Client: The target is a DUF493 domain-containing protein from a Saprospiraceae bacterium.

Target sequence: MDSPNKDTSNFRKLLAEEISWPHVYMFKFIVPANLDKEAQIIELFPADSEVSFRSSRTGKYTSITIKSLMNTPDEVLDLYKKAAEIEGVTSL

Starting nanobody, numbered sequentially: EVQLVESGGGLVQPGGSLRLSCAASGRIFTITAMGWYRQAPGKGRELVAGILVSNGLKGYADSVKGRFTISRDNAKNTLYLQMNSLRPEDTAVYYCAFLPTIPVFGPTEKEDYWGQGTLVTVSS

Co-folded model of the target and the binder:
Amino acid sequence: MDSPNKDTSNFRKLLAEEISWPHVYMFKFIVPANLDKEAQIIELFPADSEVSFRSSRTGKYTSITIKSLMNTPDEVLDLYKKAAEIEGVTSL
Amino acid sequence: EVQLVESGGGLVQPGGSLRLSCAASGRIFTITAMGWYRQAPGKGRELVAGILVSNGLKGYADSVKGRFTISRDNAKNTLYLQMNSLRPEDTAVYYCAFLPTIPVFGPTEKEDYWGQGTLVTVSS
């Protein structure tokens, strides 16, 4: 039960109970399609992450998928918290 | 001022390879990120590949992963895109973009520098 606009304590519990850690976690973000916003998201992640893009049909948005090894649920939550500080970014 | 010039485009058969280059001319500023975008007829512009200067982290569009490689020449602020196993759907105008670390026009959001584009046509 992952809802970026809802109760993060339920999300943390789900992560802790349903996943064995460490885990290669897959993050997904929607950002405005410009290099500044795209770079701001990618900069949050370790250099050994796997990053892929998919543009919206109109090219106005970029979907960014990042697979990164996370050691704990709190690392995942911290990254979502940092991503939420970036204007115009939607966490999925 | 910085001007970006793409080169290396052309006509190539499916399965072929091309190497795109993007050279900066003029005053060179510290760069945070660099990227290749493409725009095919009737489609929106898409990010194809990007690289962070700080740690070298690279990202690719799903459609090109495993076939394209982005790289840079640190000394010359030159960006490359090696395109292998080209397909007809890779046909597009390819643009490079550089994101400077310091905003050129004041303390507002950073703005990208863009090239004029180089055409890649993949056809039999």

Consultant: All structures and mutation effects here come from computed predictions, not measurements.

Client: If G59->W in the binder's CDR2 were the only change, would binding stay the same?

Consultant: No, predicted binding drops sharply. Glycine lies just within reach of target V51 and F53, and with tryptophan no reliable complex emerges. The ring probably crowds the spot where binder Y60 pairs with that strand's backbone.

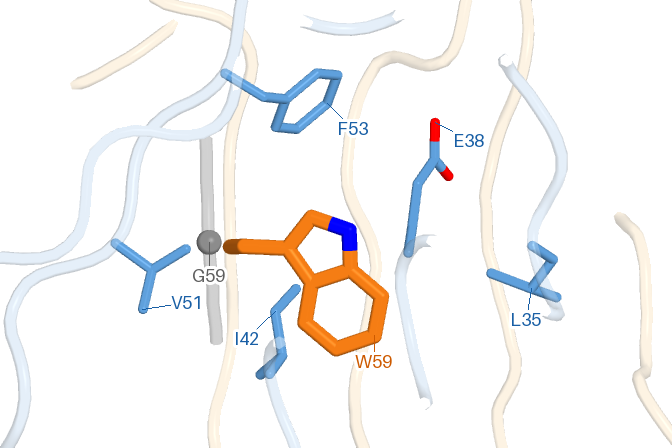
G59->W near target V51 and F53, with the old side chain gray, the new one orange and target residues blue. Throughout, dashed lines are the polar contacts of just the one model drawn; the text follows the consensus of the predictions, so the two can differ.

Client: Does binding rise with F29->S in CDR1 and F98->V in CDR3?

Consultant: Yes, it is predicted to rise, and this becomes the working design. Binder position 29 has no stable target contact either way, and position 98 only grazes target L35 before and after. The contacts neither explain the gain nor single out a mutation.

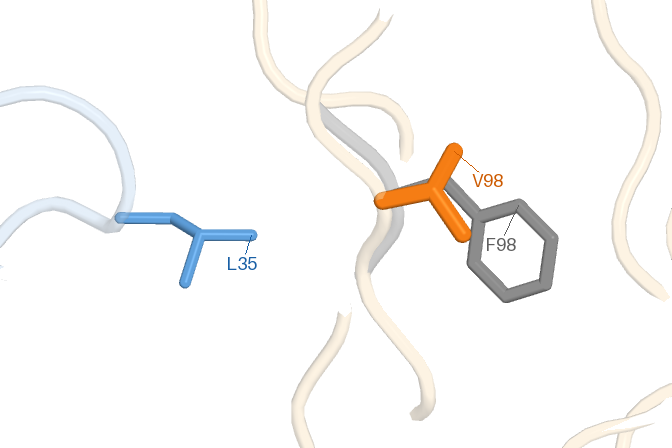
F98->V beside target L35.

Client: What happens with A33->G in CDR1 and K58->R in CDR2?

Consultant: Binding likely falls steeply. Binder A33 rests against target L35 and binder K58 skims target V51, but the candidate has no dependable placement. Losing alanine's methyl could remove packing and loosen the loop, though arginine may share the blame.

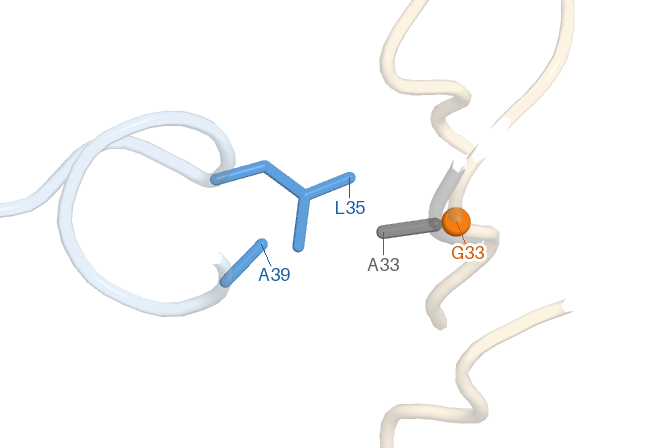
A33->G near target L35 and A39.

Client: What does A33->L alone do?

Consultant: It greatly weakens predicted binding. Leucine keeps target L35 and adds A39, and binder Y37 and K65 gain contacts. However, binder L47 and D112 lose hydrogen bonds to target S55 and L35, and binder L52 leaves target A39. The extra bulk seems to shift the fit.

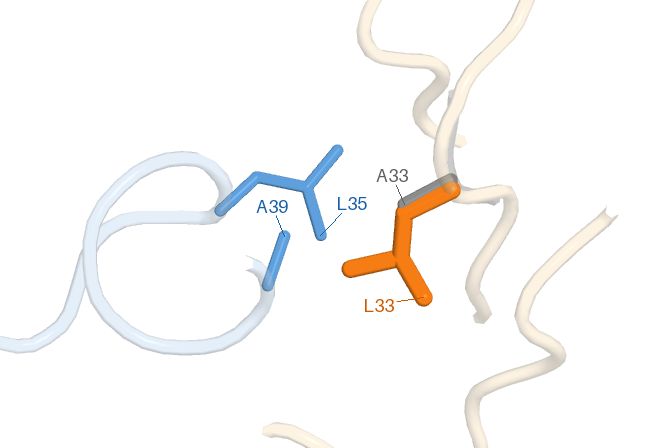
A33->L beside target L35 and A39.

Client: Which binds more tightly, the working design or a candidate with G59->S and, in CDR3, K110->Q?

Consultant: The working design, by a wide predicted margin. The candidate's docking is uncertain. Even serine may crowd the binder glycine's place by target V51 and F53, while glutamine removes a positive charge near target D36. Either could be responsible.

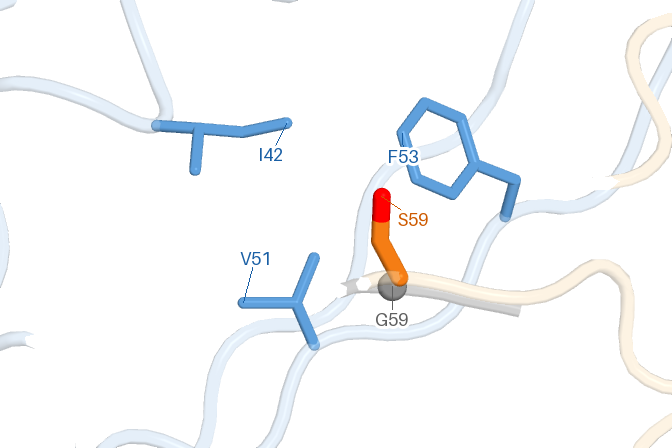
G59->S near target I42, V51 and F53.

Client: Does L99->Y in CDR3 weaken or strengthen the grip?

Consultant: It weakens the modelled grip considerably. Like leucine, tyrosine lies against target L35 and D36, and it adds a hydrogen bond to D36. The contacts don't account for the loss, though a rigid ring may fit less well than leucine.

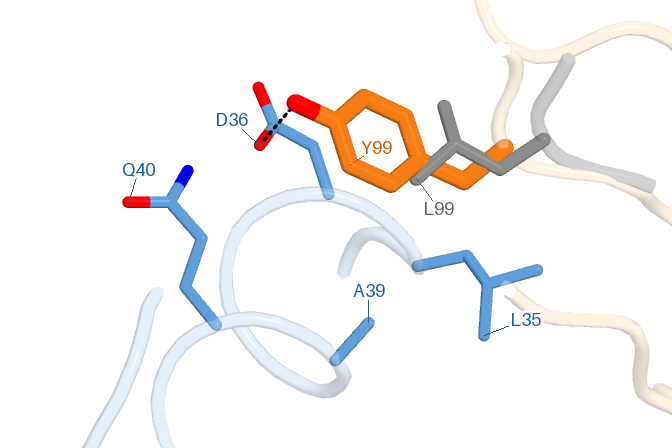
L99->Y beside target L35 and D36.

Client: Would binding stay the same with L57->I in CDR2 and A97->W in CDR3?

Consultant: No, a large decrease is predicted. Isoleucine keeps leucine's contacts with target I42, A47 and V51. Tryptophan presses on target L35, which alanine only brushes, and binder A61 gains target F53. But binder A33 loses target L35, and binder Y37 loses its hydrogen bonds to the target's L35 backbone and E38. I suspect the bulky ring, although neither mutation is isolated.

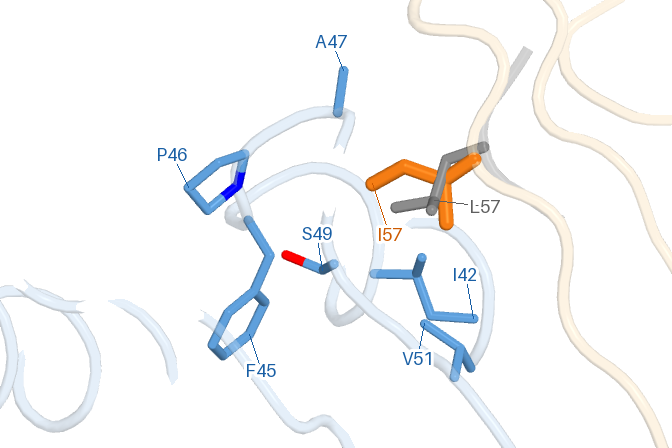
L57->I among target I42, A47 and V51.

Client: Does binding rise after A33->K?

Consultant: No, it falls heavily in the prediction. Lysine reaches target A39 and forms a salt bridge with E43, but gives up alanine's contact with L35. Binder D112 also stops packing against that target leucine. As with the earlier leucine substitution, a longer side chain seems to disturb a close fit.

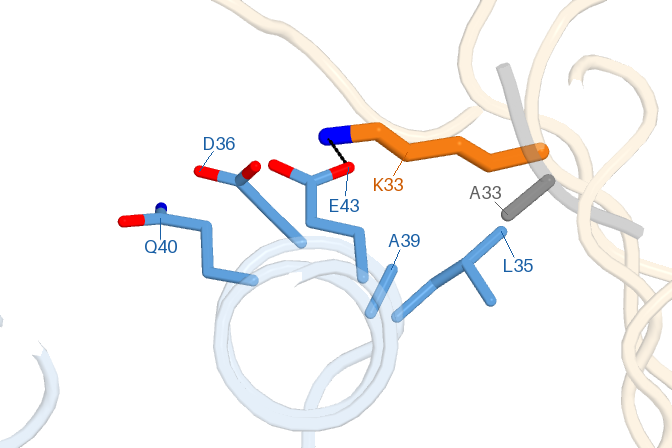
A33->K near target L35, A39 and E43.

Client: What happens with G59->P and L99->W?

Consultant: Binding likely goes far down, and no convincing complex forms. Proline restricts the binder backbone beside target V51 and F53, while tryptophan puts a large ring where leucine meets target L35 and D36. Both are plausible causes.

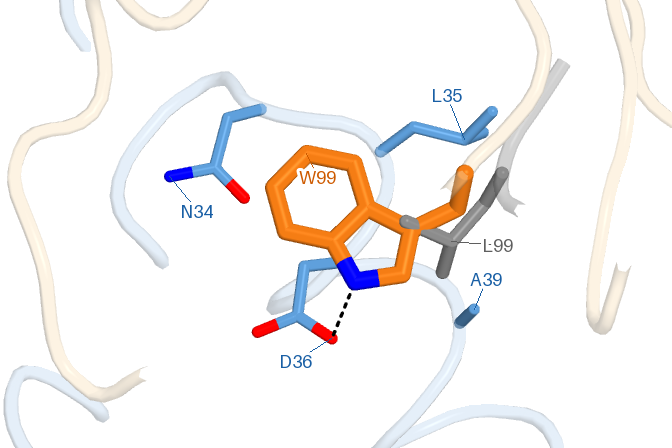
L99->W near target L35 and D36.

Client: What do L57->V and G59->N do together?

Consultant: They severely weaken predicted binding, leaving the binder's placement unresolved. Valine may be too short to fill leucine's space among target I42, A47 and V51, and asparagine adds a side chain where glycine has none. Their effects can't be separated.

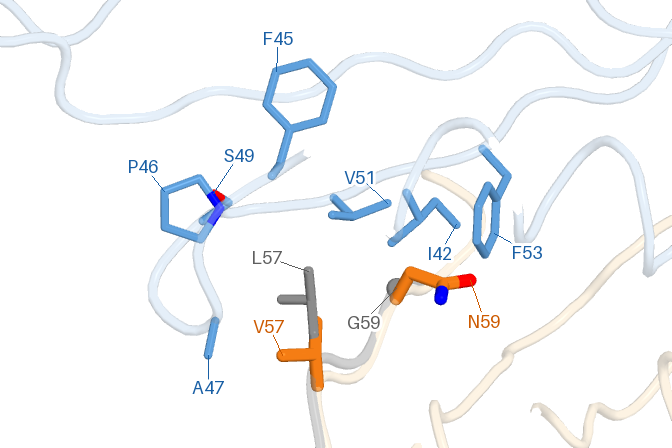
L57->V and G59->N laid onto the earlier design's pose, near target I42, A47, V51 and F53.

Client: Between a K58->W candidate and the working design, which binds more tightly?

Consultant: The working design is predicted to, by far. Lysine and tryptophan each make only glancing contact with target V51, so the contacts offer no explanation. An indirect effect on the shape of CDR2 is possible.

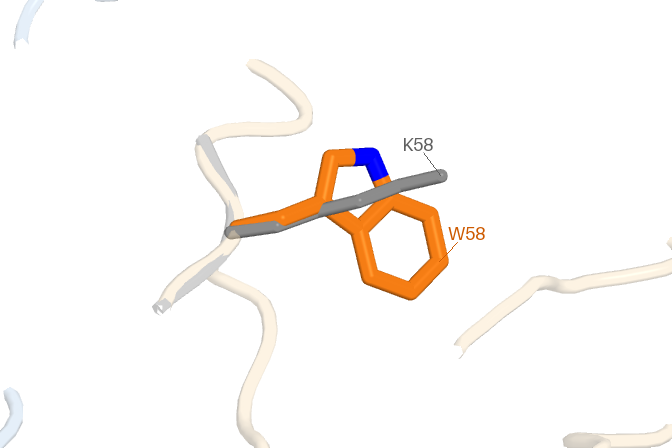
K58->W, with no target residue close enough to be drawn.

Client: Does K110->Y weaken or strengthen the grip?

Consultant: It weakens it in the prediction, though less drastically than the other losses so far. Tyrosine, like lysine, stays at the fringe of target D36. Giving up a positive charge beside that acid may be the cost.

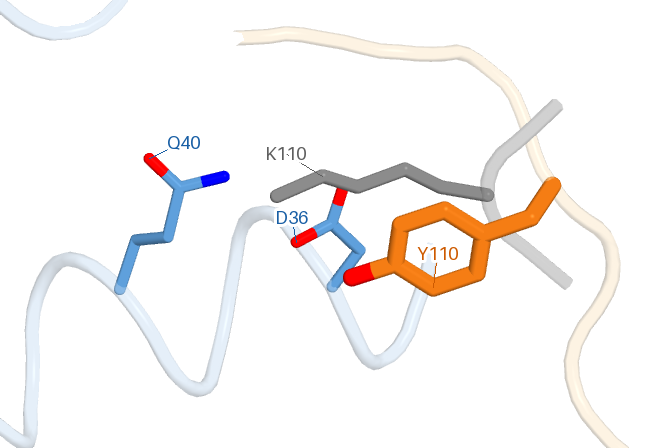
K110->Y near target D36 and Q40.

Client: If G35->P in CDR1 were the only difference, would binding hold?

Consultant: No, it is expected to decrease greatly. Proline sits against target L35, which glycine scarcely reaches. Meanwhile binder A33 loses that leucine, binder Y37 loses its hydrogen bond to the leucine's backbone, and binder L47 loses its bond to target S55. Proline may fill space the target needs, or distort the binder's strand.

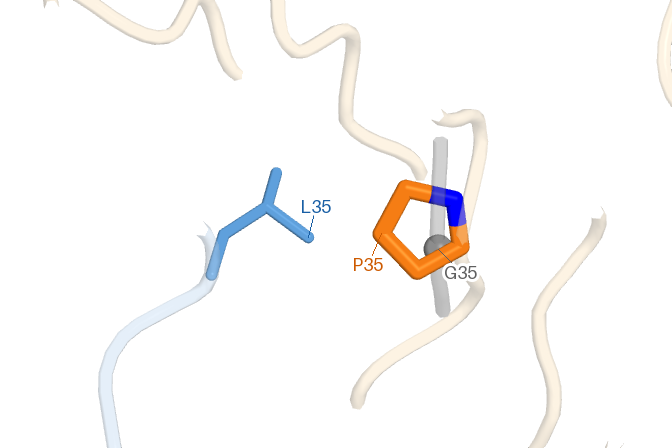
G35->P beside target L35.

Client: Does binding rise after K110->R?

Consultant: Yes, predicted binding rises, making this the working design. Where lysine just approaches target D36, arginine lies against it and forms salt bridges with D36 and E43. Its longer reach and broad charged tip seem to suit these acids, outweighing binder D112's lost hydrogen bond and packing with target L35.

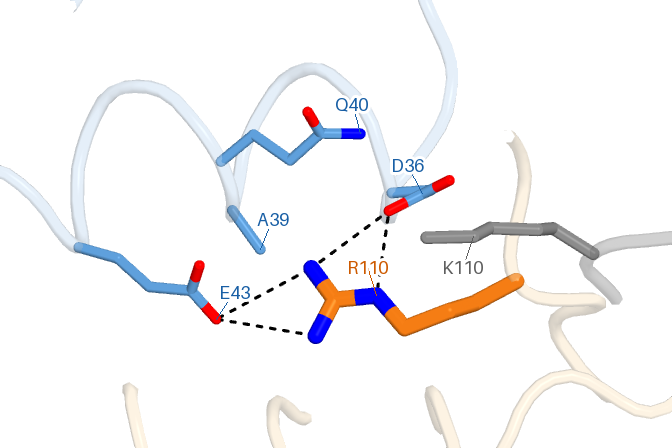
K110->R near target D36 and E43.

Client: What happens with V53->A in CDR2 and P107->R in CDR3?

Consultant: Binding likely goes up, and both mutations join the working design. Neither binder position touches the target consistently, before or after. Binder R110 stops packing against target D36 but keeps its salt bridges, so the contacts don't explain the gain. Loop shape or added positive charge might contribute, but neither mutation can be credited alone.

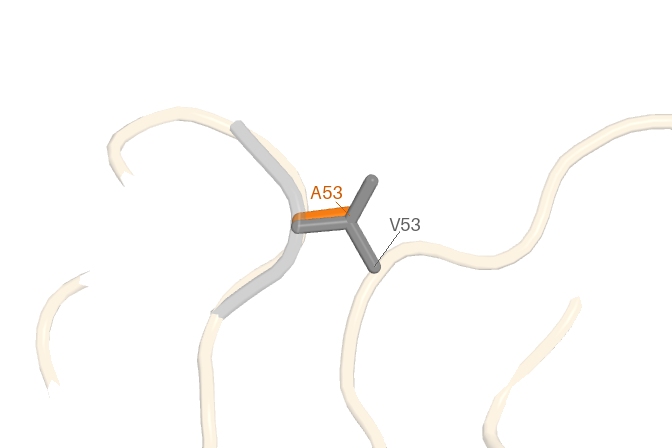
V53->A, with no target residue close enough to be drawn.

Client: What do G59->V and A97->I do?

Consultant: They weaken predicted binding markedly, and no trustworthy arrangement emerges. The binder's glycine lightly contacts target V51 and F53, and its alanine target L35. Branched side chains could crowd either site, so the cause stays open.

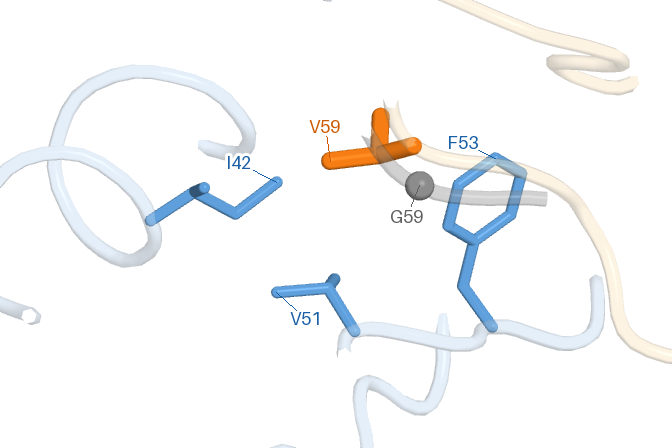
G59->V near target I42, V51 and F53.

Client: Which design is best overall?

Consultant: The one carrying F29->S, V53->A, F98->V, P107->R and K110->R. It has a confidently modelled interface and is predicted to bind far better than the starting nanobody.

Final sequence: EVQLVESGGGLVQPGGSLRLSCAASGRISTITAMGWYRQAPGKGRELVAGILASNGLKGYADSVKGRFTISRDNAKNTLYLQMNSLRPEDTAVYYCAVLPTIPVFGRTEREDYWGQGTLVTVSS

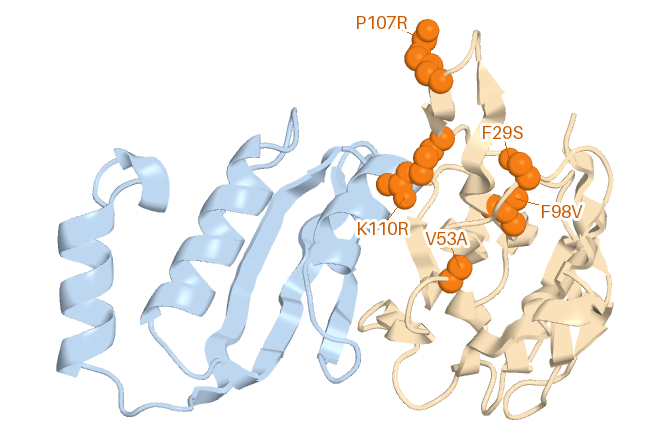
The final complex, with the target pale blue, the binder pale orange and side chains that differ from the start as orange spheres.

Client: What does this target want from a binder?

Consultant: The predictions favor backbone pairing along the target's strand, by binder Y60 with V51 and F53 and by binder D62 with F53. Binder D62 also hydrogen-bonds to target S52 and forms a salt bridge with R54, while binder K65 pairs with target E50. These binder positions are never varied, so their importance is inferred from contacts.

Around the target's helix, the favored design uses leucines: binder L47 on target E38 and F53, binder L52 on target I42 and E43, binder L57 on target I42, A47, S49 and V51, and binder L99 on target L35 and D36. Binder N55 rests on target A47, and binder Y37 hydrogen-bonds to the target's L35 backbone and E38. At binder position 110, arginine is preferred for reaching target D36 and E43.

The predictions also favor keeping binder A33, G35, G59 and A97 small, and avoiding aromatic rings at binder positions 58 and 99, although the evidence for A97 comes only from paired mutations. Above all, they discourage gaining a contact at the expense of the fit around target L35, or crowding the strand pairing at target V51 and F53.